# Reading a minibinder's interface with a response regulator domain

The target, a response regulatory domain-containing protein from Lentisphaerota: MIIEKKKNKIIQVFMVEDNPDDIELTLEAFKESNREFNVNVAQDGIEAMKYLRMEGEFTQRPYPDLILLDLNMPRMNGFEVLEEINKDHKLKEIPVAVLSISQSENDKSKVKNLNARAYFVKPTGLDGLFNVIQELVSIVENK

The starting design, a 63-residue helical minibinder: QFKSSKLYLKILKEILRRYEGAKDTKNAKADIKAYAPELSDEEVEEVYKTFVRIWKKRKKKKQ

Computed backbone of the complex, before any changes:
Amino acid sequence: MIIEKKKNKIIQVFMVEDNPDDIELTLEAFKESNREFNVNVAQDGIEAMKYLRMEGEFTQRPYPDLILLDLNMPRMNGFEVLEEINKDHKLKEIPVAVLSISQSENDKSKVKNLNARAYFVKPTGLDGLFNVIQELVSIVENK
Amino acid sequence: QFKSSKLYLKILKEILRRYEGAKDTKNAKADIKAYAPELSDEEVEEVYKTFVRIWKKRKKKKQ
Repeated sequence: MIIEKKKNKIIQVFMVEDNPDDIELTLEAFKESNREFNVNVAQDGIEAMKYLRMEGEFTQRPYPDLILLDLNMPRMNGFEVLEEINKDHKLKEIPVAVLSISQSENDKSKVKNLNARAYFVKPTGLDGLFNVIQELVSIVENK
Repeated sequence: QFKSSKLYLKILKEILRRYEGAKDTKNAKADIKAYAPELSDEEVEEVYKTFVRIWKKRKKKKQ
């Protein structure tokens, strides 16, 4: 049973993003990729942490293979979400990839210090997002 | 000009809709430019490449 299991696995992605246009574009990229994904979305950091901690309506959420995280969000920003993930012994084992409009070296350094597996600058179109998704598959498969 | 993911996706979805069931895509660049004349040639090429990739994938699924 060890030979073919990884080829058939649907990758569980948890995306944290507040911008509905970016949500739509990114979901389209997952849909049009060559791999199957199940993508759940939280639109702010407070909702994201409830989901990850299996609180309220999320007591039966699928375990994420990967967290795709935006930095700029209201109420609880992506840095704060990363900090909370990194404090939790179980949650910190889930690879986090940041997808942000920021090109700042300070933001990249801060994210790295908080144990993020990767930092991607948001592409302008689907071809760039297809490349990001290829990297996300590599991250999941190499954890 | 592709500073808006909403505009990008609107154009891409429209061209995919127009070419659903089409036999080929040879007029698609011209149709993209006509639909969105504000796009640069580079932006038209970007939409076209993505469109062809998705269109071909969808056509294979129908076979």

The site spans two stretches of the target. One runs from Asp21 to Asn34 and is mostly helical and rich in acidic residues. The other runs from a loop at Lys122 into a helix that includes Leu126, Asp127 and Phe130. Ile101 lies in a loop at the site as well.

Every structure and outcome here is a computed prediction, and none comes from an assay. All mutations are in the binder, and each mutant is compared with the parent, meaning the best design so far. The first parent is the starting design, which cannot be placed on the target with confidence.

## L9R and I54L

Q: What happens if Leu9 in helix 1 becomes arginine and Ile54 in helix 3 becomes leucine?

A: The mutant is a poorer predicted binder. Neither it nor the parent has a reliable pose, so no contact explains the result, and the effects of the two mutations cannot be separated.

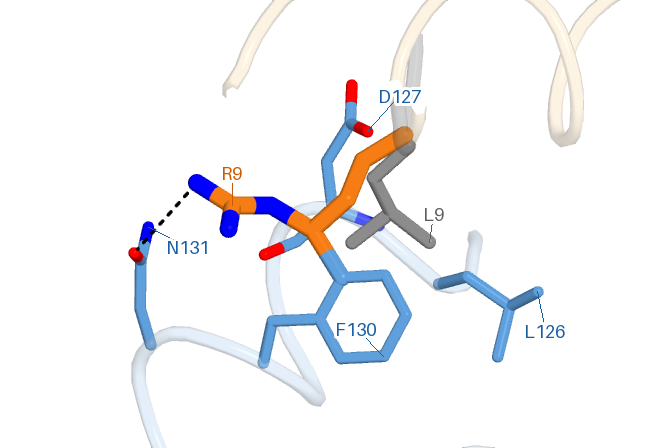
L9R near target Leu126, Asp127, Phe130 and Asn131, with the parent overlaid on the mutant's pose; old side chains are gray, new ones orange and target residues blue. Each close-up shows one of several predicted models, with close polar atoms joined by dashes; some don't hold up in repeat predictions, and the text doesn't count them.

## F2Q and T50R

Q: Suppose Phe2, in the opening loop, becomes glutamine, and Thr50, in helix 3, becomes arginine?

A: The pair is predicted to be deleterious. It gives up an aromatic ring and adds a long, charged side chain, but with the placement still uncertain, either could be responsible.

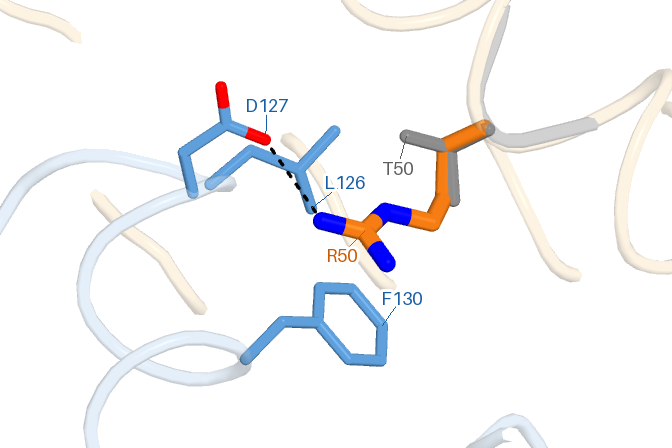
T50R near target Leu126, Asp127 and Phe130, with the parent overlaid on the mutant's pose.

## R58M

Q: What about methionine for Arg58 in helix 3?

A: This is expected to hurt. Methionine keeps much of arginine's length without its charge, which may matter against an acidic target, though there is no dependable pose to confirm that.

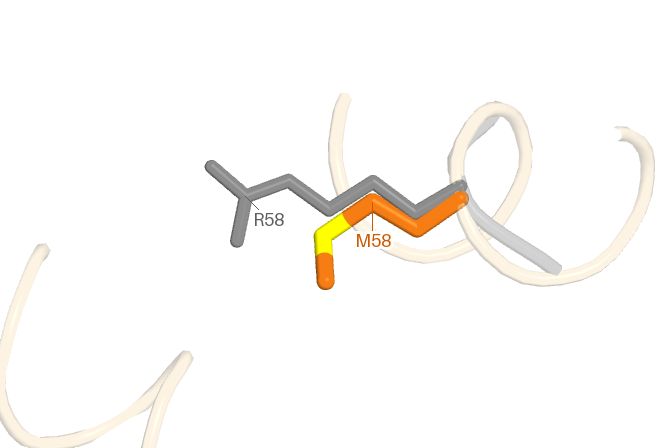
R58M, with the parent overlaid on the mutant's pose and no target residue close enough to draw.

## K6R

Q: Does it matter whether helix 1 carries lysine or arginine at position 6?

A: The exchange is predicted to be neutral. The positive charge is preserved, the binder remains unplaced, and the parent stays.

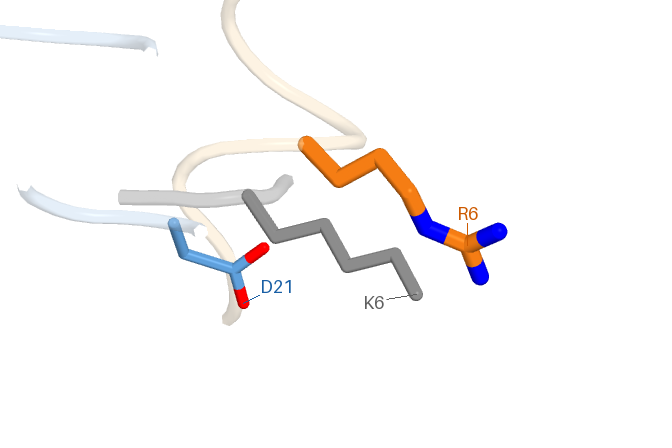
K6R beside target Asp21.

## S5R

Q: And if Ser5, in helix 1, becomes arginine?

A: Predicted binding is about the same, and the mutation is not kept. An extra positive charge here is not enough to settle the binder on the target.

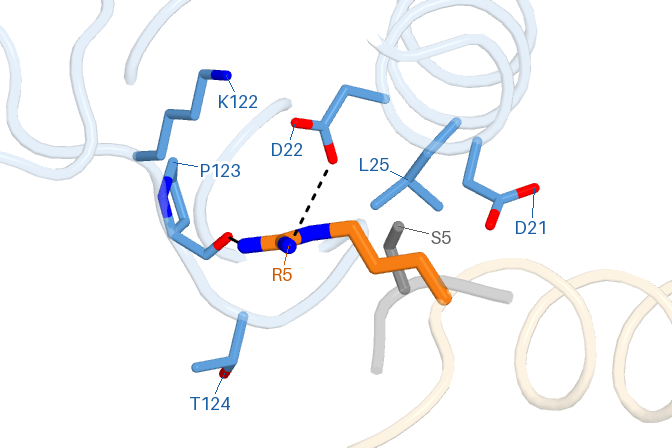
S5R with target Asp21, Asp22, Leu25 and Lys122 to Thr124.

## I54N and R58Y

Q: How does helix 3 take asparagine for Ile54 together with tyrosine for Arg58?

A: The result is a predicted loss. A hydrophobic side chain turns polar and a positive charge disappears, but no trustworthy interface shows which matters.

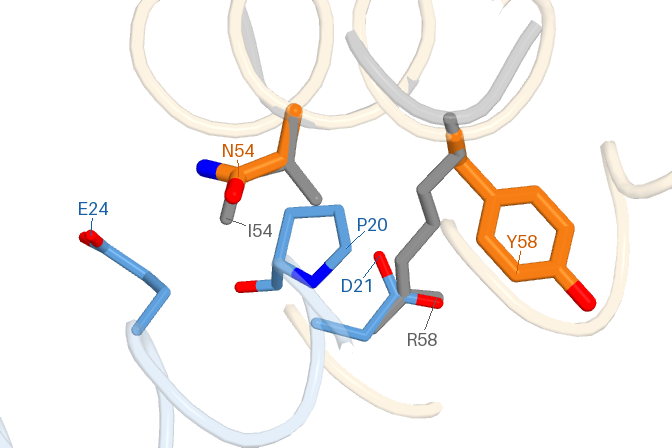
I54N and R58Y with target Pro20, Asp21 and Glu24, the parent overlaid on the mutant's pose.

## K13D

Q: What follows from reversing the charge of Lys13 in helix 1?

A: Aspartate is predicted to be deleterious. Repulsion from the acidic target is plausible, as is aspartate's weaker preference for helices. The pose is too uncertain to decide between them.

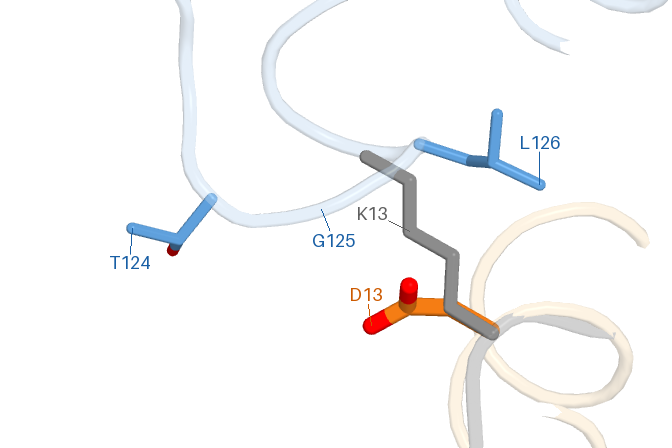
K13D near target Thr124, Gly125 and Leu126, with the parent overlaid on the mutant's pose.

## I54Y

Q: What does tyrosine do in place of Ile54 in helix 3?

A: It makes a poorer predicted binder. As this mutation comes alone, the result belongs to position 54. The ring may be too bulky, although no reliable contacts show it.

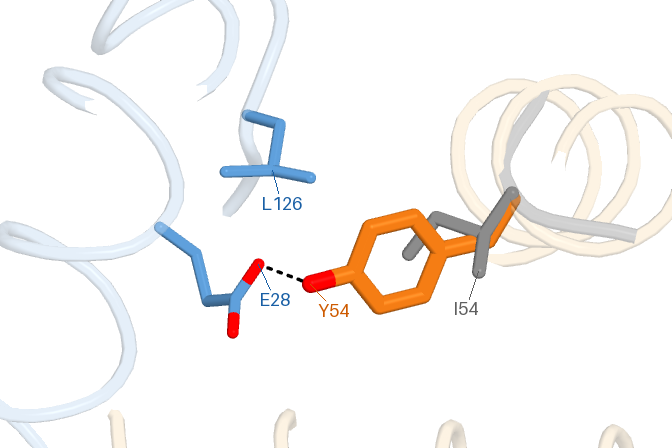
I54Y near target Glu28 and Leu126, with the parent overlaid on the mutant's pose.

## L9H, L12F and I54R

Q: Now helix 1 takes histidine for Leu9 and phenylalanine for Leu12, while helix 3 takes arginine for Ile54. What is the effect?

A: The combination is expected to hurt. With three mutations and no settled pose, it says little about any one of them.

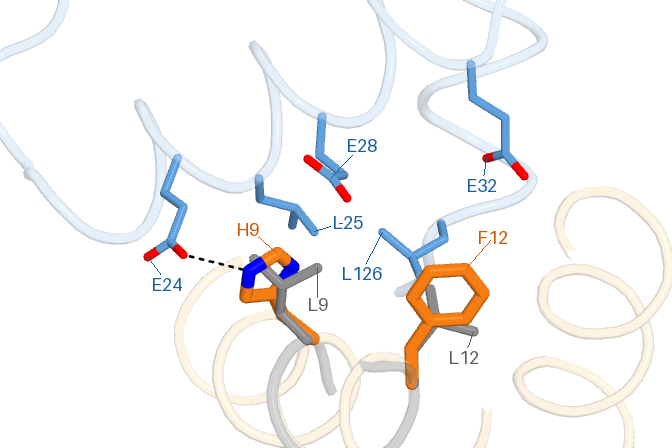
L9H and L12F with target Glu24, Leu25, Glu28, Glu32 and Leu126.

## K13P and E46R

Q: What if Lys13 in helix 1 becomes proline and Glu46 in helix 3 becomes arginine?

A: This is a predicted loss. Proline lacks the backbone NH that the middle of a helix needs, so it may distort helix 1. The charge reversal could also contribute, and the binder's position remains unresolved.

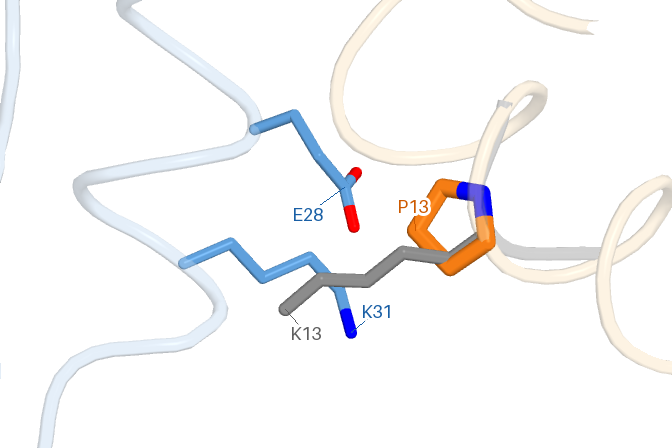
K13P near target Glu28 and Lys31, with the parent overlaid on the mutant's pose.

## Y8T and R53W

Q: How about threonine for Tyr8 in helix 1, with tryptophan for Arg53 in helix 3?

A: The mutant is a poorer predicted binder. One helix loses a ring and the other trades a charge for one, but without a credible pose the cause is unclear. The starting design is still the parent.

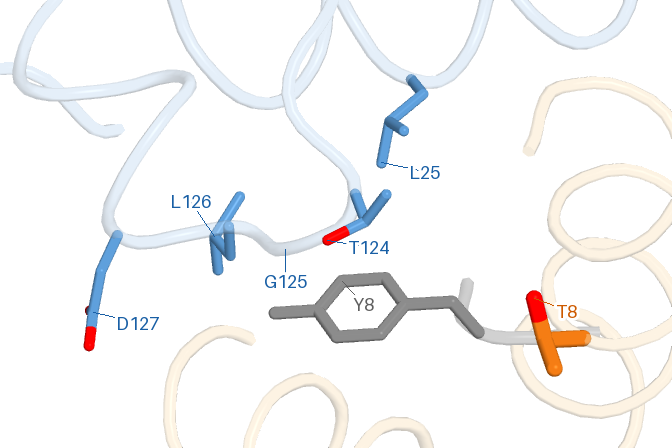
Y8T with target Leu25 and Thr124 to Asp127.

## S5P and T50A

Q: What comes of proline for Ser5 in helix 1 and alanine for Thr50 in helix 3?

A: The pair is predicted to be beneficial, and this mutant becomes the parent. The binder now has a confident pose. Its Pro5 rests against target Asp21 and Leu25, while its Ala50 just grazes target Leu126 and Asp127.

Proline is well tolerated at the start of a helix, where its backbone NH is not needed, and its ring offers a compact nonpolar surface. Alanine favors helices and may let helix 3 approach more closely. Both explanations are inferences, and neither mutation can take the credit alone.

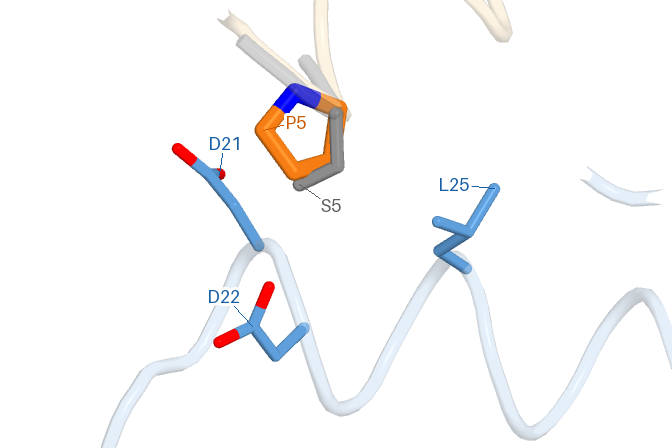
S5P with target Asp21, Asp22 and Leu25.

## L12F and K13R

Q: In helix 1 of this parent, what do phenylalanine for Leu12 and arginine for Lys13 bring?

A: They bring a predicted gain, and both are carried forward. Phe12 lies against target Leu126, as the leucine did. Lys13 formed a salt bridge with target Glu24, and Arg13 keeps it while also reaching Glu28. The binder's Ala50 now sits more snugly on target Leu126 and Asp127.

Arginine's broad guanidinium group suits carboxylates one helical turn apart, which would also fit the earlier predicted loss with aspartate here. Still, the two mutations are not separated. L12F also appeared in an unsuccessful mutant, with different companions and a different parent.

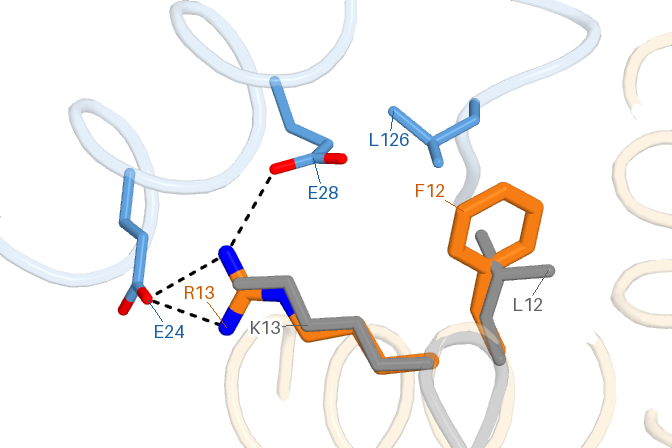
L12F and K13R with target Glu24, Glu28 and Leu126.

## A50I and I54K

Q: What happens when helix 3 takes isoleucine for Ala50 and lysine for Ile54?

A: The predicted loss is large, and the parent stays. In the parent, Ala50 fits against target Leu126 and Asp127, and Ile54 against target Glu32 and Phe130. The mutant can no longer be placed reliably.

A branched side chain may not fit where alanine did. Lysine might seem a partner for Glu32, but it also brings charge to a spot beside the ring of Phe130. Either change, or both, could unseat the helix.

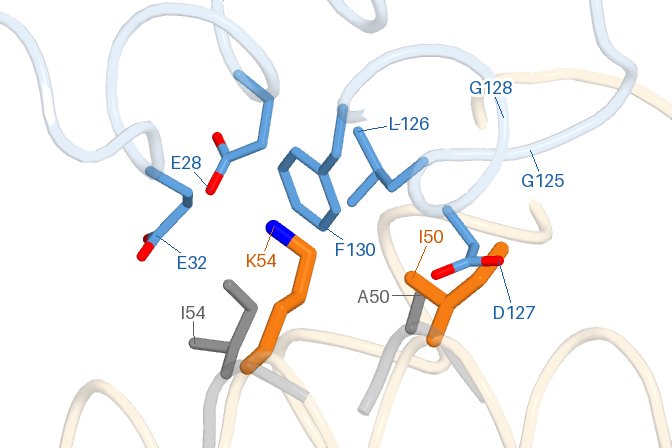
A50I and I54K, with the mutant overlaid on the parent's pose, near target Glu28, Glu32, Gly125 to Gly128 and Phe130.

## Q1G

Q: What is the effect of glycine for Gln1, at the tip of the opening loop?

A: The mutant is a far better predicted binder and becomes the parent. Gln1 only brushed target Thr124, and Gly1 only brushes target Asn19, Asp22, Ile101 and Lys122. The telling change is next door: the binder's Phe2 gains a backbone hydrogen bond to target Asp22 and now nestles against Asp22 and Leu25.

With no side chain and a more flexible backbone, glycine probably lets the loop settle onto the target. A mutation can thus act through the contacts of its neighbor.

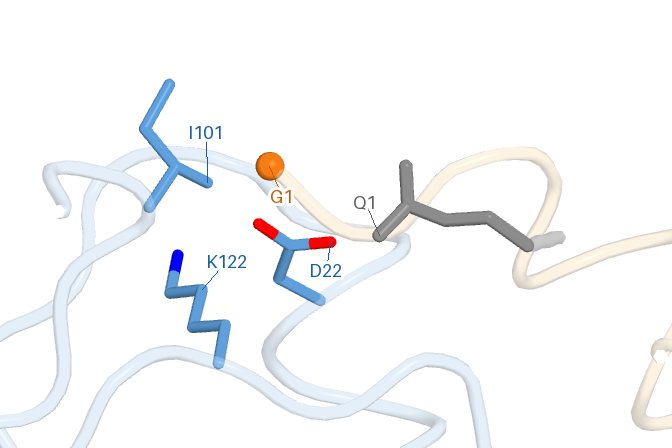
Q1G near target Asp22, Ile101 and Lys122, with the parent overlaid on the mutant's pose.

## E43I

Q: Glu43 in helix 3 has no lasting contact with the target. What does isoleucine do there?

A: It is expected to help, and it is kept. Ile43 makes only a glancing contact with target Thr124, but the binder's Glu46 now leans on Thr124, and its Lys6 on target Asp21. Removing a negative charge near an acidic surface may allow a closer fit, though the new residue's own contact explains little.

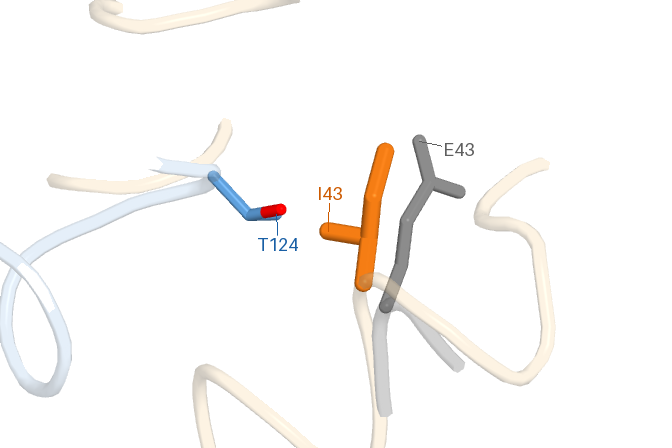
E43I beside target Thr124.

## I11V, Y35Q and I54V

Q: What about valine for Ile11 in helix 1, glutamine for Tyr35 in helix 2 and valine for Ile54 in helix 3?

A: Together they give a better predicted binder, and all three are retained. Positions 11 and 35 have no persistent target contact before or after. Val54 lies against target Glu32 and Phe130, as isoleucine did, and the binder's Phe12 gains contact with target Glu28.

Valine keeps isoleucine's branched, nonpolar shape in less space, which may ease the fit. The other two mutations could act through the binder's fold, so the credit remains shared.

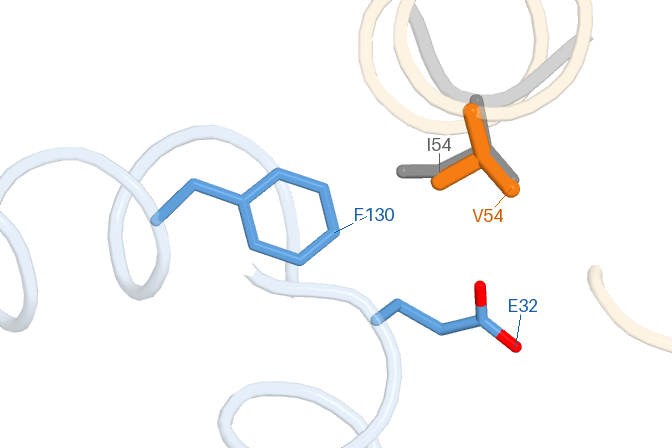
I54V with target Glu32 and Phe130.

## The resulting design

The best design overall carries Q1G, S5P, I11V, L12F, K13R, Y35Q, E43I, T50A and I54V. It is a far better predicted binder than the starting design, and its modelled interface is confident.

Its sequence: GFKSPKLYLKVFREILRRYEGAKDTKNAKADIKAQAPELSDEIVEEVYKAFVRVWKKRKKKKQ

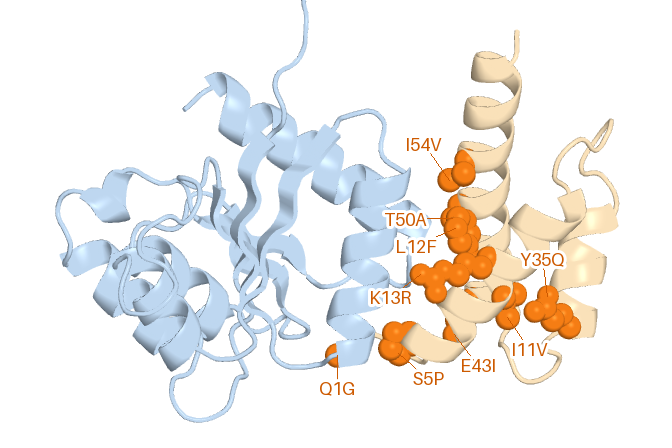
The whole complex, with the target pale blue, the binder pale orange and side chains that differ from the start as orange spheres.

## What this target wants from a binder

The predictions favor nonpolar side chains over the target's Leu25 and Leu126. The binder's Phe2, Pro5, Tyr8 and Leu9 gather around Leu25, while its Tyr8, Phe12 and Ala50 cover Leu126. Glycine at position 1 appears to free Phe2 to hydrogen-bond to target Asp22 and reach target Lys122, Pro123 and Leu129.

They also favor positive charges facing the target's carboxylates. The binder's Arg13 pairs with target Glu24 and Glu28, its Arg53 with Asp127, and its Arg58 with Glu32. Hydrogen bonds complete the interface: binder Arg53 to target Asn131, binder Tyr8 to the backbone of target Leu126, and binder Lys57 to the backbone of target Glu32 and Ser33. An acidic residue has a place too, since the binder's Glu46 bonds to the target backbone from Leu126 to Gly128, despite the like charge of Asp127 nearby.

Along helix 3, the predictions favor compact nonpolar residues: alanine at position 50 and valine or isoleucine at 54, with isoleucine rather than glutamate at 43. The clearest things to avoid, each predicted to hurt on its own in the starting design, are aspartate at 13, tyrosine at 54 and methionine in place of Arg58. Larger residues at 50, charged or polar ones at 54, proline in the middle of helix 1 and replacements for Phe2, Tyr8, Leu9, Glu46 or Arg53 also look unpromising, though those were tried only alongside other mutations.